# Reading a nanobody interface on sigma-70

The target, RNA polymerase sigma-70 factor from Larkinella: MKRYYQQEEDIGLFQRMQQDDPLAFEEIYNRYFLKLSNTAFKRLQDREMTEEIVQELFVNLWLKRHRLPELKQPESYLQTLLRNSVIDWFRARARQDGFAAEMLAQPDRQIVNATEQHILYADLQQAYESTIGQLPDKCRQVYALHQQGRSVADIADQLQIAPKTVESHLLKAHQTLRHVLKDYSAVAVALFNFVF

The starting nanobody: QVQLQESGGGLVQPGGSLRLSCAASGSISSINTMGWYRQTPGNQRELVATIFLEDIKFYADSLKGRFTISRENAENTVYLQMNSLKPEDTAIYYCKYTEYEYGRFSPKYWGQGTQVTVSS

Co-folded model of the target and the binder:
């Protein structure tokens, strides 16, 4: 495979990628895929999982290329993305199929160290559940019914309040969750946008 | 939900060629990644090649120049052209489909695998 930008500096490559240049993106991949994979493998000790996570990192880098900040240290930025990608991967798996829970139940778990497993699995779940438990009583009731699939109209009817009041409670619940989860990456923001 | 149909594996002599195909059906996202992984007995699956959108391609470093991935969007089908095959390429080749959803880990689908055997 020819490498079109082999002599180009990293900062220039990122700028070209932000201008929709796929060849610049391919050169960034060629420079960093193995390096990032080695870093993640040291922590995960699982080749398949590592390659999947790093691949998803690059897919997301391309998709979000227009939202990148002005980078002075592109490699450091990629290492930060790698850490966040590992965290997000376990959160998503834990939600879908209990994968992280199964990994935590295994003796001598070398795939994810105990601290990272704790962060990826417990912190998000605990913050979500604690926030729900701290909502004002009416707000929590409205949110719980909505999570069961009840329409705004049905909730309003059941609780004997105006539909606009139901909407206010849902907005408050979502704002509270967004505020508590603000330290979680774009995944948390995407979750709230999906709900709305 | 997505179903994957793989084909094109088989027995081939060293130096030969094979073309694998994987057709996706069901609820296909317009933003997805498709590609190929391979697995030998006693080892984990390893990346071979993936394609994102129509033309953004990723290859494992060890396979550069011998394998080419391509996509036919009208048929939701990806192909892996494997040239200059070596005995070490003997493996089960799996098709994988992943769709993008705001940076969160999206549902993944695996094919059943197709055997490629390279032997003299």
């Amino acid at each position: 495979m020819k490498r079109y930008y082999q002599q180009e500096e990293d900062i220039g490559l990122f700028q070209r990628m932000q201008q929709d240049d796929p060849l610049a993106f391919e050169e960034i991949y060629n420079r960093y895929f193995l390096k990032l994979s080695n870093t993640a493998f040291k922590r995960l000790q699982d080749r398949e999982m590592t390659e999947e996570i790093v691949q998803e990192l690059f897919v997301n880098l391309w998709l979000k290329r227009h939202r990148l900040p002005e980078l002075k240290q592109p490699e450091s930025y990629l290492q930060t993305l790698l850490r966040n990608s590992v965290i997000d991967w376990f959160r998503a798996r834990a939600r879908q199929d209990g994968f992280a829970a199964e990994m935590l139940a295994q003796p001598d778990r070398q795939i994810v160290n105990a601290t990272e497993q704790h962060i990826l699995y417990a912190d998000l779940q605990q913050a979500y559940e604690s926030t729900i438990g701290q909502l004002p009583d009416k707000c929590r009731q409205v949110y719980a019914l909505h999570q069961q699939g009840r329409s705004v109209a049905d909730i309003a009817d059941q609780l004997q309040i105006a539909p606009k009041t139901v909407e206010s409670h849902l907005l408050k619940a979502h704002q509270t969750l967004r505020h508590v989860l603000k330290d979680y990456s774009a995944v948390a923001v995407a979750l709230f946008n999906f709900v709305f | 939900q997505v179903q994957l149909q793989e084909s094109g594996g088989g027995l081939v002599q060293p130096g030969g060629s094979l073309r694998l195909s994987c057709a996706a059906s069901g609820s296909i996202s317009s933003i997805n990644t498709m590609g190929w992984y391979r697995q030998t007995p006693g080892n984990q699956r390893e990346l071979v090649a993936t394609i994102f959108l129509e033309d953004i391609k990723f290859y494992a470093d060890s396979l550069k120049g011998r394998f080419t991935i391509s996509r036919e969007n009208a048929e939701n089908t990806v192909y892996l052209q494997m040239n200059s095959l070596k005995p070490e390429d003997t493996a089960i080749y799996y098709c994988k489909y992943t769709e993008y959803e705001y940076g969160r880990f999206s549902p993944k689908y695996w094919g059943q695998g197709t055997q490629v055997t390279v032997s003299s």

The site is mostly helical, with nonpolar target residues such as F25, V59, W62 and L63 alongside the acidic E48, E51, E52 and E56. The binder meets it with its three CDR loops and part of its framework. Numbering runs sequentially along each chain, not by an antibody scheme.

Structures here are computed rather than measured, and so is the effect of each swap. Every mutant is made from the baseline, the best design so far.

## Mutant 1

Q: What does T98F do in CDR3?

A: Predicted affinity falls. The threonine only grazes target E56, and with phenylalanine no reliable binding pose emerges. The ring may be too bulky here.

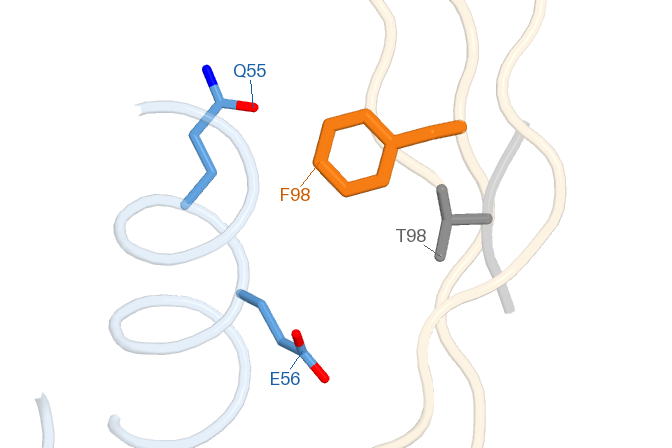
T98F near target Q55 and E56, with the old side chain gray, the new one orange and target residues blue. The close-ups each come from a single predicted structure, whose polar contacts are dashed; the text goes by what most predictions agree on, which may be fewer bonds.

## Mutant 2

Q: How does K108V, also in CDR3, fare?

A: It lowers predicted affinity, and the pose becomes uncertain. The lysine forms a salt bridge with target E52, which short, uncharged valine cannot. That pairing probably outweighs any repulsion from nearby target R93.

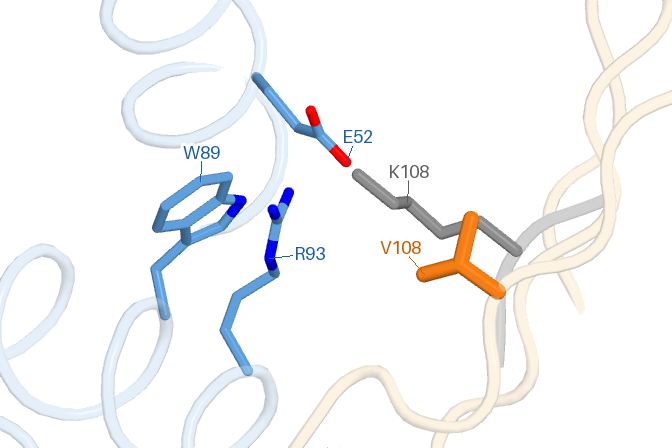
K108V with target E52, W89 and R93.

## Mutant 3

Q: What happens with Y100D in CDR3?

A: Predicted affinity drops. The tyrosine rests against target N60 and L63, whereas the mutant has no dependable pose. Aspartate likely fails to replace the ring's broad surface, and its charge suits a leucine neighbor poorly.

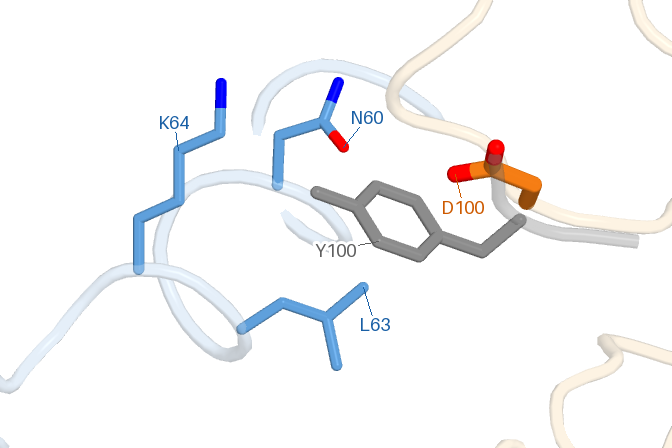
Y100D laid onto the baseline pose, with target N60, L63 and K64.

## Mutant 4

Q: What comes of F52L/F58N/Y59W, all in CDR2?

A: Predicted affinity declines, and no clear pose remains. In the baseline, binder F52 covers target V59, W62 and L63, binder F58 meets target F25, Y29 and Q55, and binder Y59 touches target M1. Reduced nonpolar packing is a plausible cause, but no single swap can be blamed.

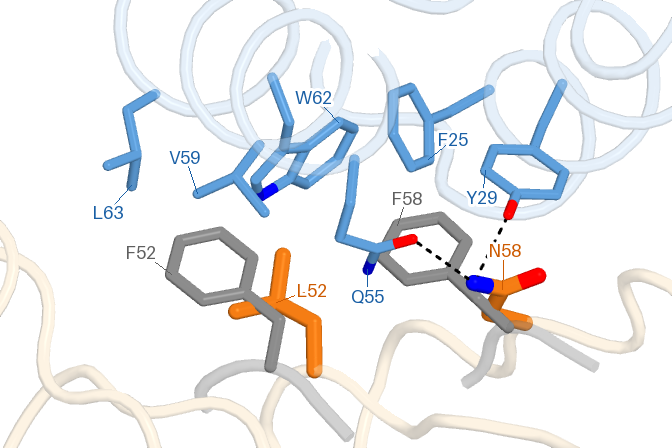
F52L and F58N with target F25, Y29, Q55, V59, W62 and L63.

## Mutant 5

Q: Where does I56E/F58M take CDR2?

A: Toward lower predicted affinity, with no trustworthy pose. The isoleucine lies against target P22, F25 and W62. Glutamate would bring negative charge to that patch, near target E26, though this pair alone cannot separate its effect from methionine's.

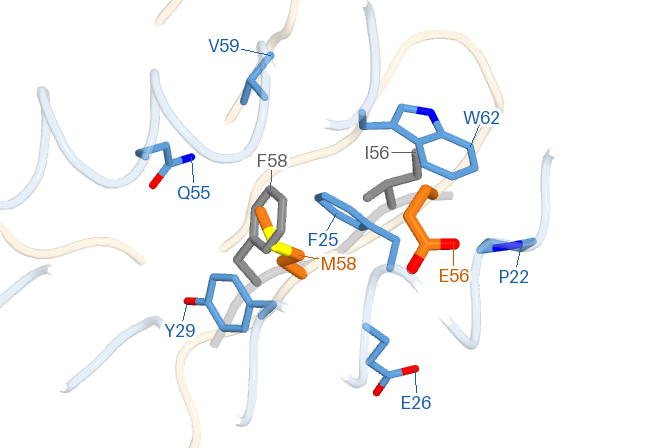
I56E and F58M with target P22, F25, E26, Y29, Q55, V59 and W62.

## Mutant 6

Q: What does I31Y do in CDR1?

A: Predicted affinity holds about level, so the baseline stands. Either side chain contacts target L63, and binder L53 picks up target W62. The larger ring fits without evident benefit.

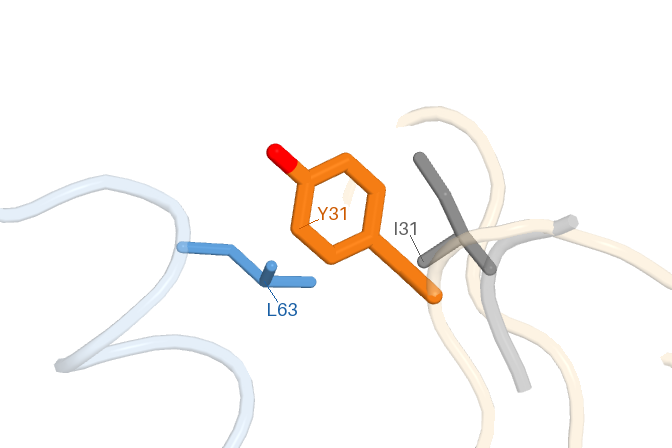
I31Y beside target L63.

## Mutant 7

Q: How does F58L/F105P, spanning CDR2 and CDR3, compare?

A: Predicted affinity barely moves, and neither swap is kept. Leucine retains target Y29 but lets go of F25 and Q55, while proline trades target E56 and A92 for R95. Both swaps may be tolerated, or their effects may cancel.

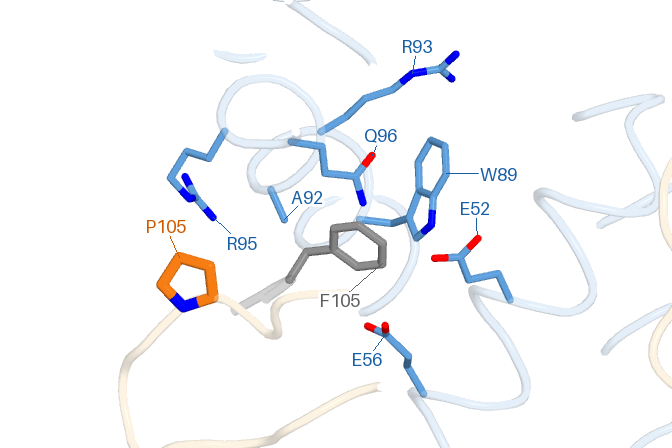
F105P with target E52, E56, W89, A92, R93, R95 and Q96.

## Mutant 8

Q: What follows from Y100I/F105V/S106N in CDR3?

A: A fall in predicted affinity, and an unresolved pose. The tyrosine that meets target N60 and L63 goes, as does the phenylalanine at target E56 and A92; the serine only brushes target Q96. Mutant 3 makes the tyrosine's loss a reasonable suspect.

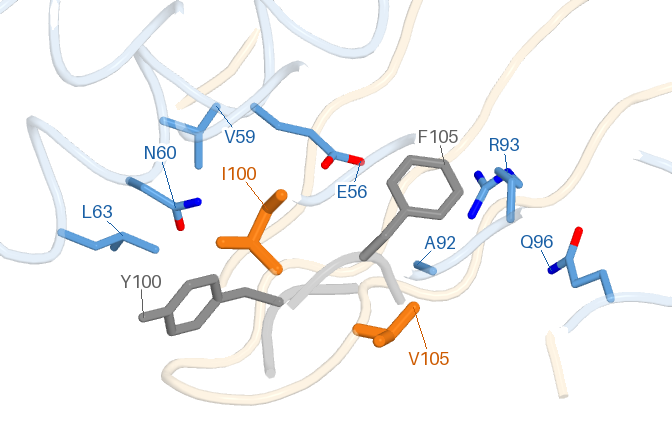
F105V and Y100I with target E56, V59, N60, L63, A92, R93 and Q96.

## Mutant 9

Q: What about T98N/R104K in the same loop?

A: Predicted affinity is essentially unchanged, and the baseline stays. Asparagine gives up threonine's faint contact with target E56, and neither basic residue engages the target steadily. A new hydrogen bond from binder Y37 to target Q55 brings no net gain.

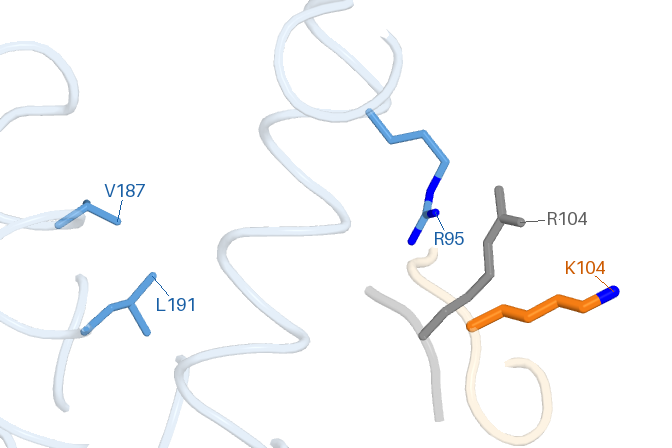
R104K with target R95, V187 and L191.

## Mutant 10

Q: What does F58M do by itself in CDR2?

A: Predicted affinity rises sharply, making this the new baseline. Methionine keeps target Y29 but not F25 or Q55, while binder L47 now packs against Q55. A flexible, nonpolar chain may let the surfaces settle together, although the contacts hardly explain so large a gain. In hindsight, I56E is the likely problem in mutant 5.

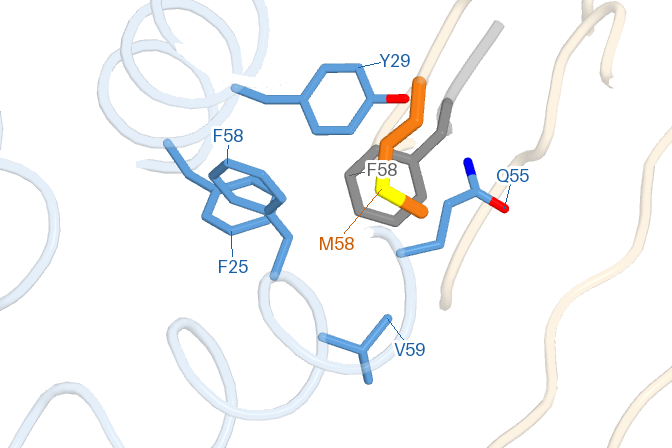
F58M with target F25, Y29, Q55, F58 and V59.

## Mutant 11

Q: How does L53G/M58L/F105L, across CDR2 and CDR3, perform?

A: Predicted affinity falls steeply. Glycine forfeits a light touch on target W62, and binder L58 still meets target Y29. Binder L105 keeps the phenylalanine's packing on target E56 and V59 and its backbone hydrogen bond to E56, but both it and binder L47 lose target Q55. Branched leucine may undo the fit that methionine allows.

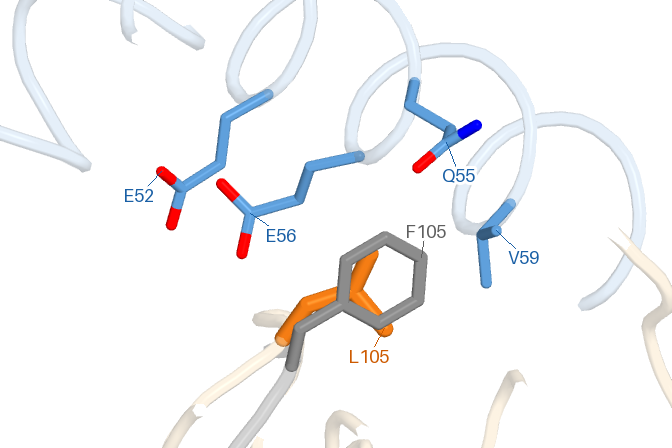
F105L with target E52, Q55, E56 and V59.

## Mutant 12

Q: What is the effect of F52S/Y59K/F105P in those loops?

A: A large drop in predicted affinity, with no convincing pose. Serine is too small to cover target V59, W62 and L63, and proline lacks a backbone NH, possibly disturbing the hydrogen bond to target E56. The replaced tyrosine only skims target Y29 and F33. Each swap's share is unknown.

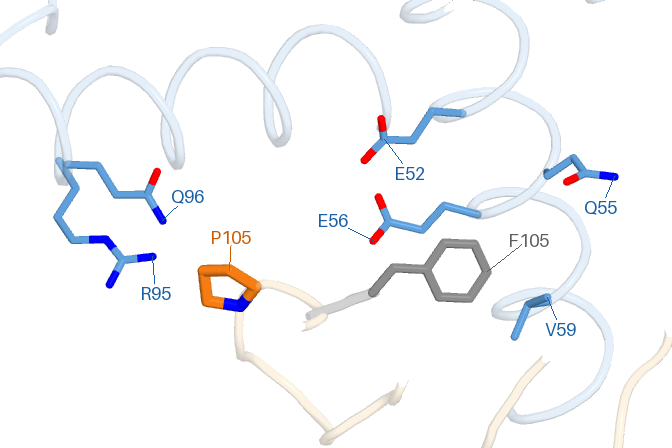
F105P laid onto the baseline pose, with target E52, Q55, E56, V59, R95 and Q96.

## Mutant 13

Q: What does I56L/M58Y do to CDR2?

A: Predicted affinity plunges, and the binder's placement becomes doubtful. Leucine changes the shape presented to target P22, F25 and W62, while tyrosine puts a rigid ring back beside target Y29. Given mutant 10, the ring is the stronger suspect.

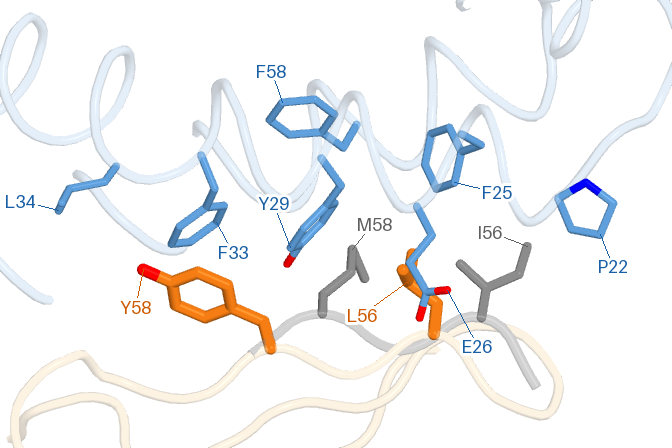
I56L and M58Y with target P22, F25, E26, Y29, F33, L34 and F58.

## Mutant 14

Q: How does G103T play out in CDR3?

A: Predicted affinity stays much the same, and glycine is retained. Its backbone hydrogen bond to target N60 disappears in the mutant and the pose shifts: binder F105 stops packing against target E56, while binder I31 gains target L63. These changes may roughly balance.

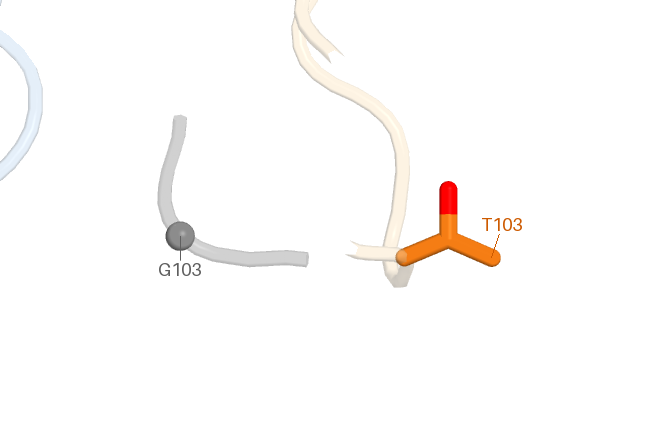
G103T, with the old binder laid onto the new pose and no target residue close enough to draw.

## Mutant 15

Q: What results from F52W/G103L/F105H in CDR2 and CDR3?

A: Predicted affinity is far lower, and no firm pose is found. Tryptophan may crowd target V59, W62 and L63. Leucine could disturb the backbone bond to target N60, and histidine offers target V59 a more polar neighbor. Any of these could contribute.

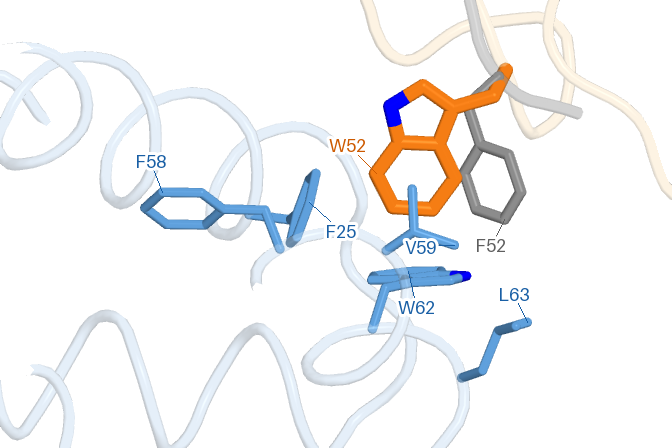
F52W laid onto the baseline pose, with target F25, F58, V59, W62 and L63.

## Mutant 16

Q: What does I56K/Y102D/F105L do in the same two loops?

A: It raises predicted affinity, and all three swaps enter the baseline. Lysine preserves the packing on target P22, F25 and W62, presumably through its hydrocarbon stem. Leucine keeps target Q55, E56 and V59, backbone hydrogen bond included, and binder position 102 has no lasting contact either way. These unchanged contacts do not reveal which swap helps.

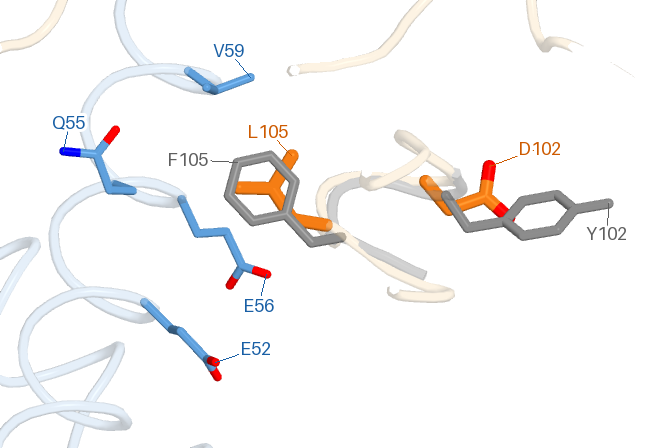
F105L and Y102D with target E52, Q55, E56 and V59.

## Mutant 17

Q: How does L53G/T98S, in CDR2 and CDR3, turn out?

A: Predicted affinity climbs, and both swaps are kept. Neither position holds a steady target contact before or after, so any benefit may come indirectly through loop shape. With L53G and F105L now both in improved designs, suspicion in mutant 11 rests further on M58L.

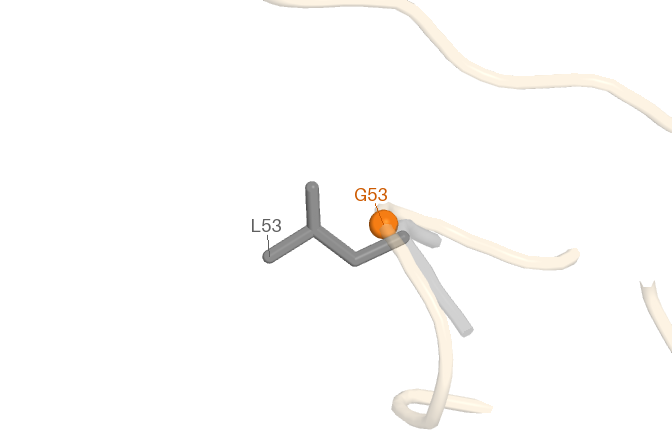
L53G, with no target residue close enough to draw.

## What this target wants

The best design carries L53G/I56K/F58M/T98S/Y102D/F105L, with predicted affinity far above the start and a confidently modelled interface: QVQLQESGGGLVQPGGSLRLSCAASGSISSINTMGWYRQTPGNQRELVATIFGEDKKMYADSLKGRFTISRENAENTVYLQMNSLKPEDTAIYYCKYSEYEDGRLSPKYWGQGTQVTVSS

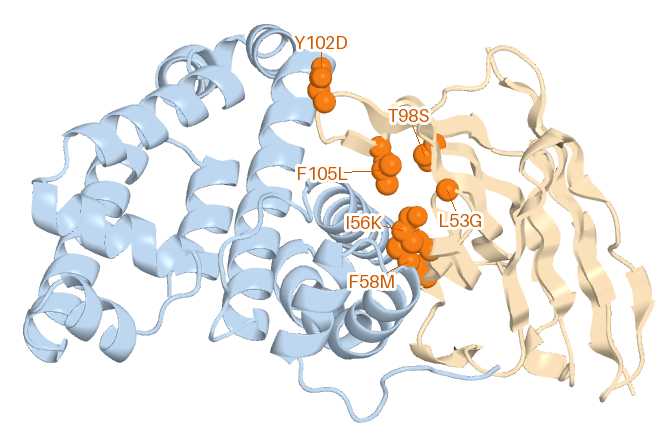
The final complex, target pale blue and binder pale orange, with side chains that differ from the start as orange spheres.

In CDR2, the predictions favor nonpolar packing of the right shape. Methionine at binder position 58 is the only isolated gain, and in the final model it reaches target F25, Y29 and Q55. Binder F52 covers target V59, W62 and L63, and every mutant replacing it does worse, though always alongside other swaps. Binder position 56 accepts isoleucine or lysine against target P22, F25 and W62.

In CDR3, they favor tyrosine at 100 against target V59, N60 and L63, and lysine at 108 paired with target E52. Leucine or phenylalanine at binder 105 packs against target E56 and V59, and binder R104 ends up salt-bridged to E56. Supporting contacts, never varied, run from binder Q44, E46, L47 and T50 to target D46, R47, E51 and Q55.

The predictions argue against a bulky ring at binder position 98, aspartate at 100 and loss of the positive charge at 108. Less directly, they discourage glutamate at 56, and leucine or an aromatic ring in place of methionine at 58.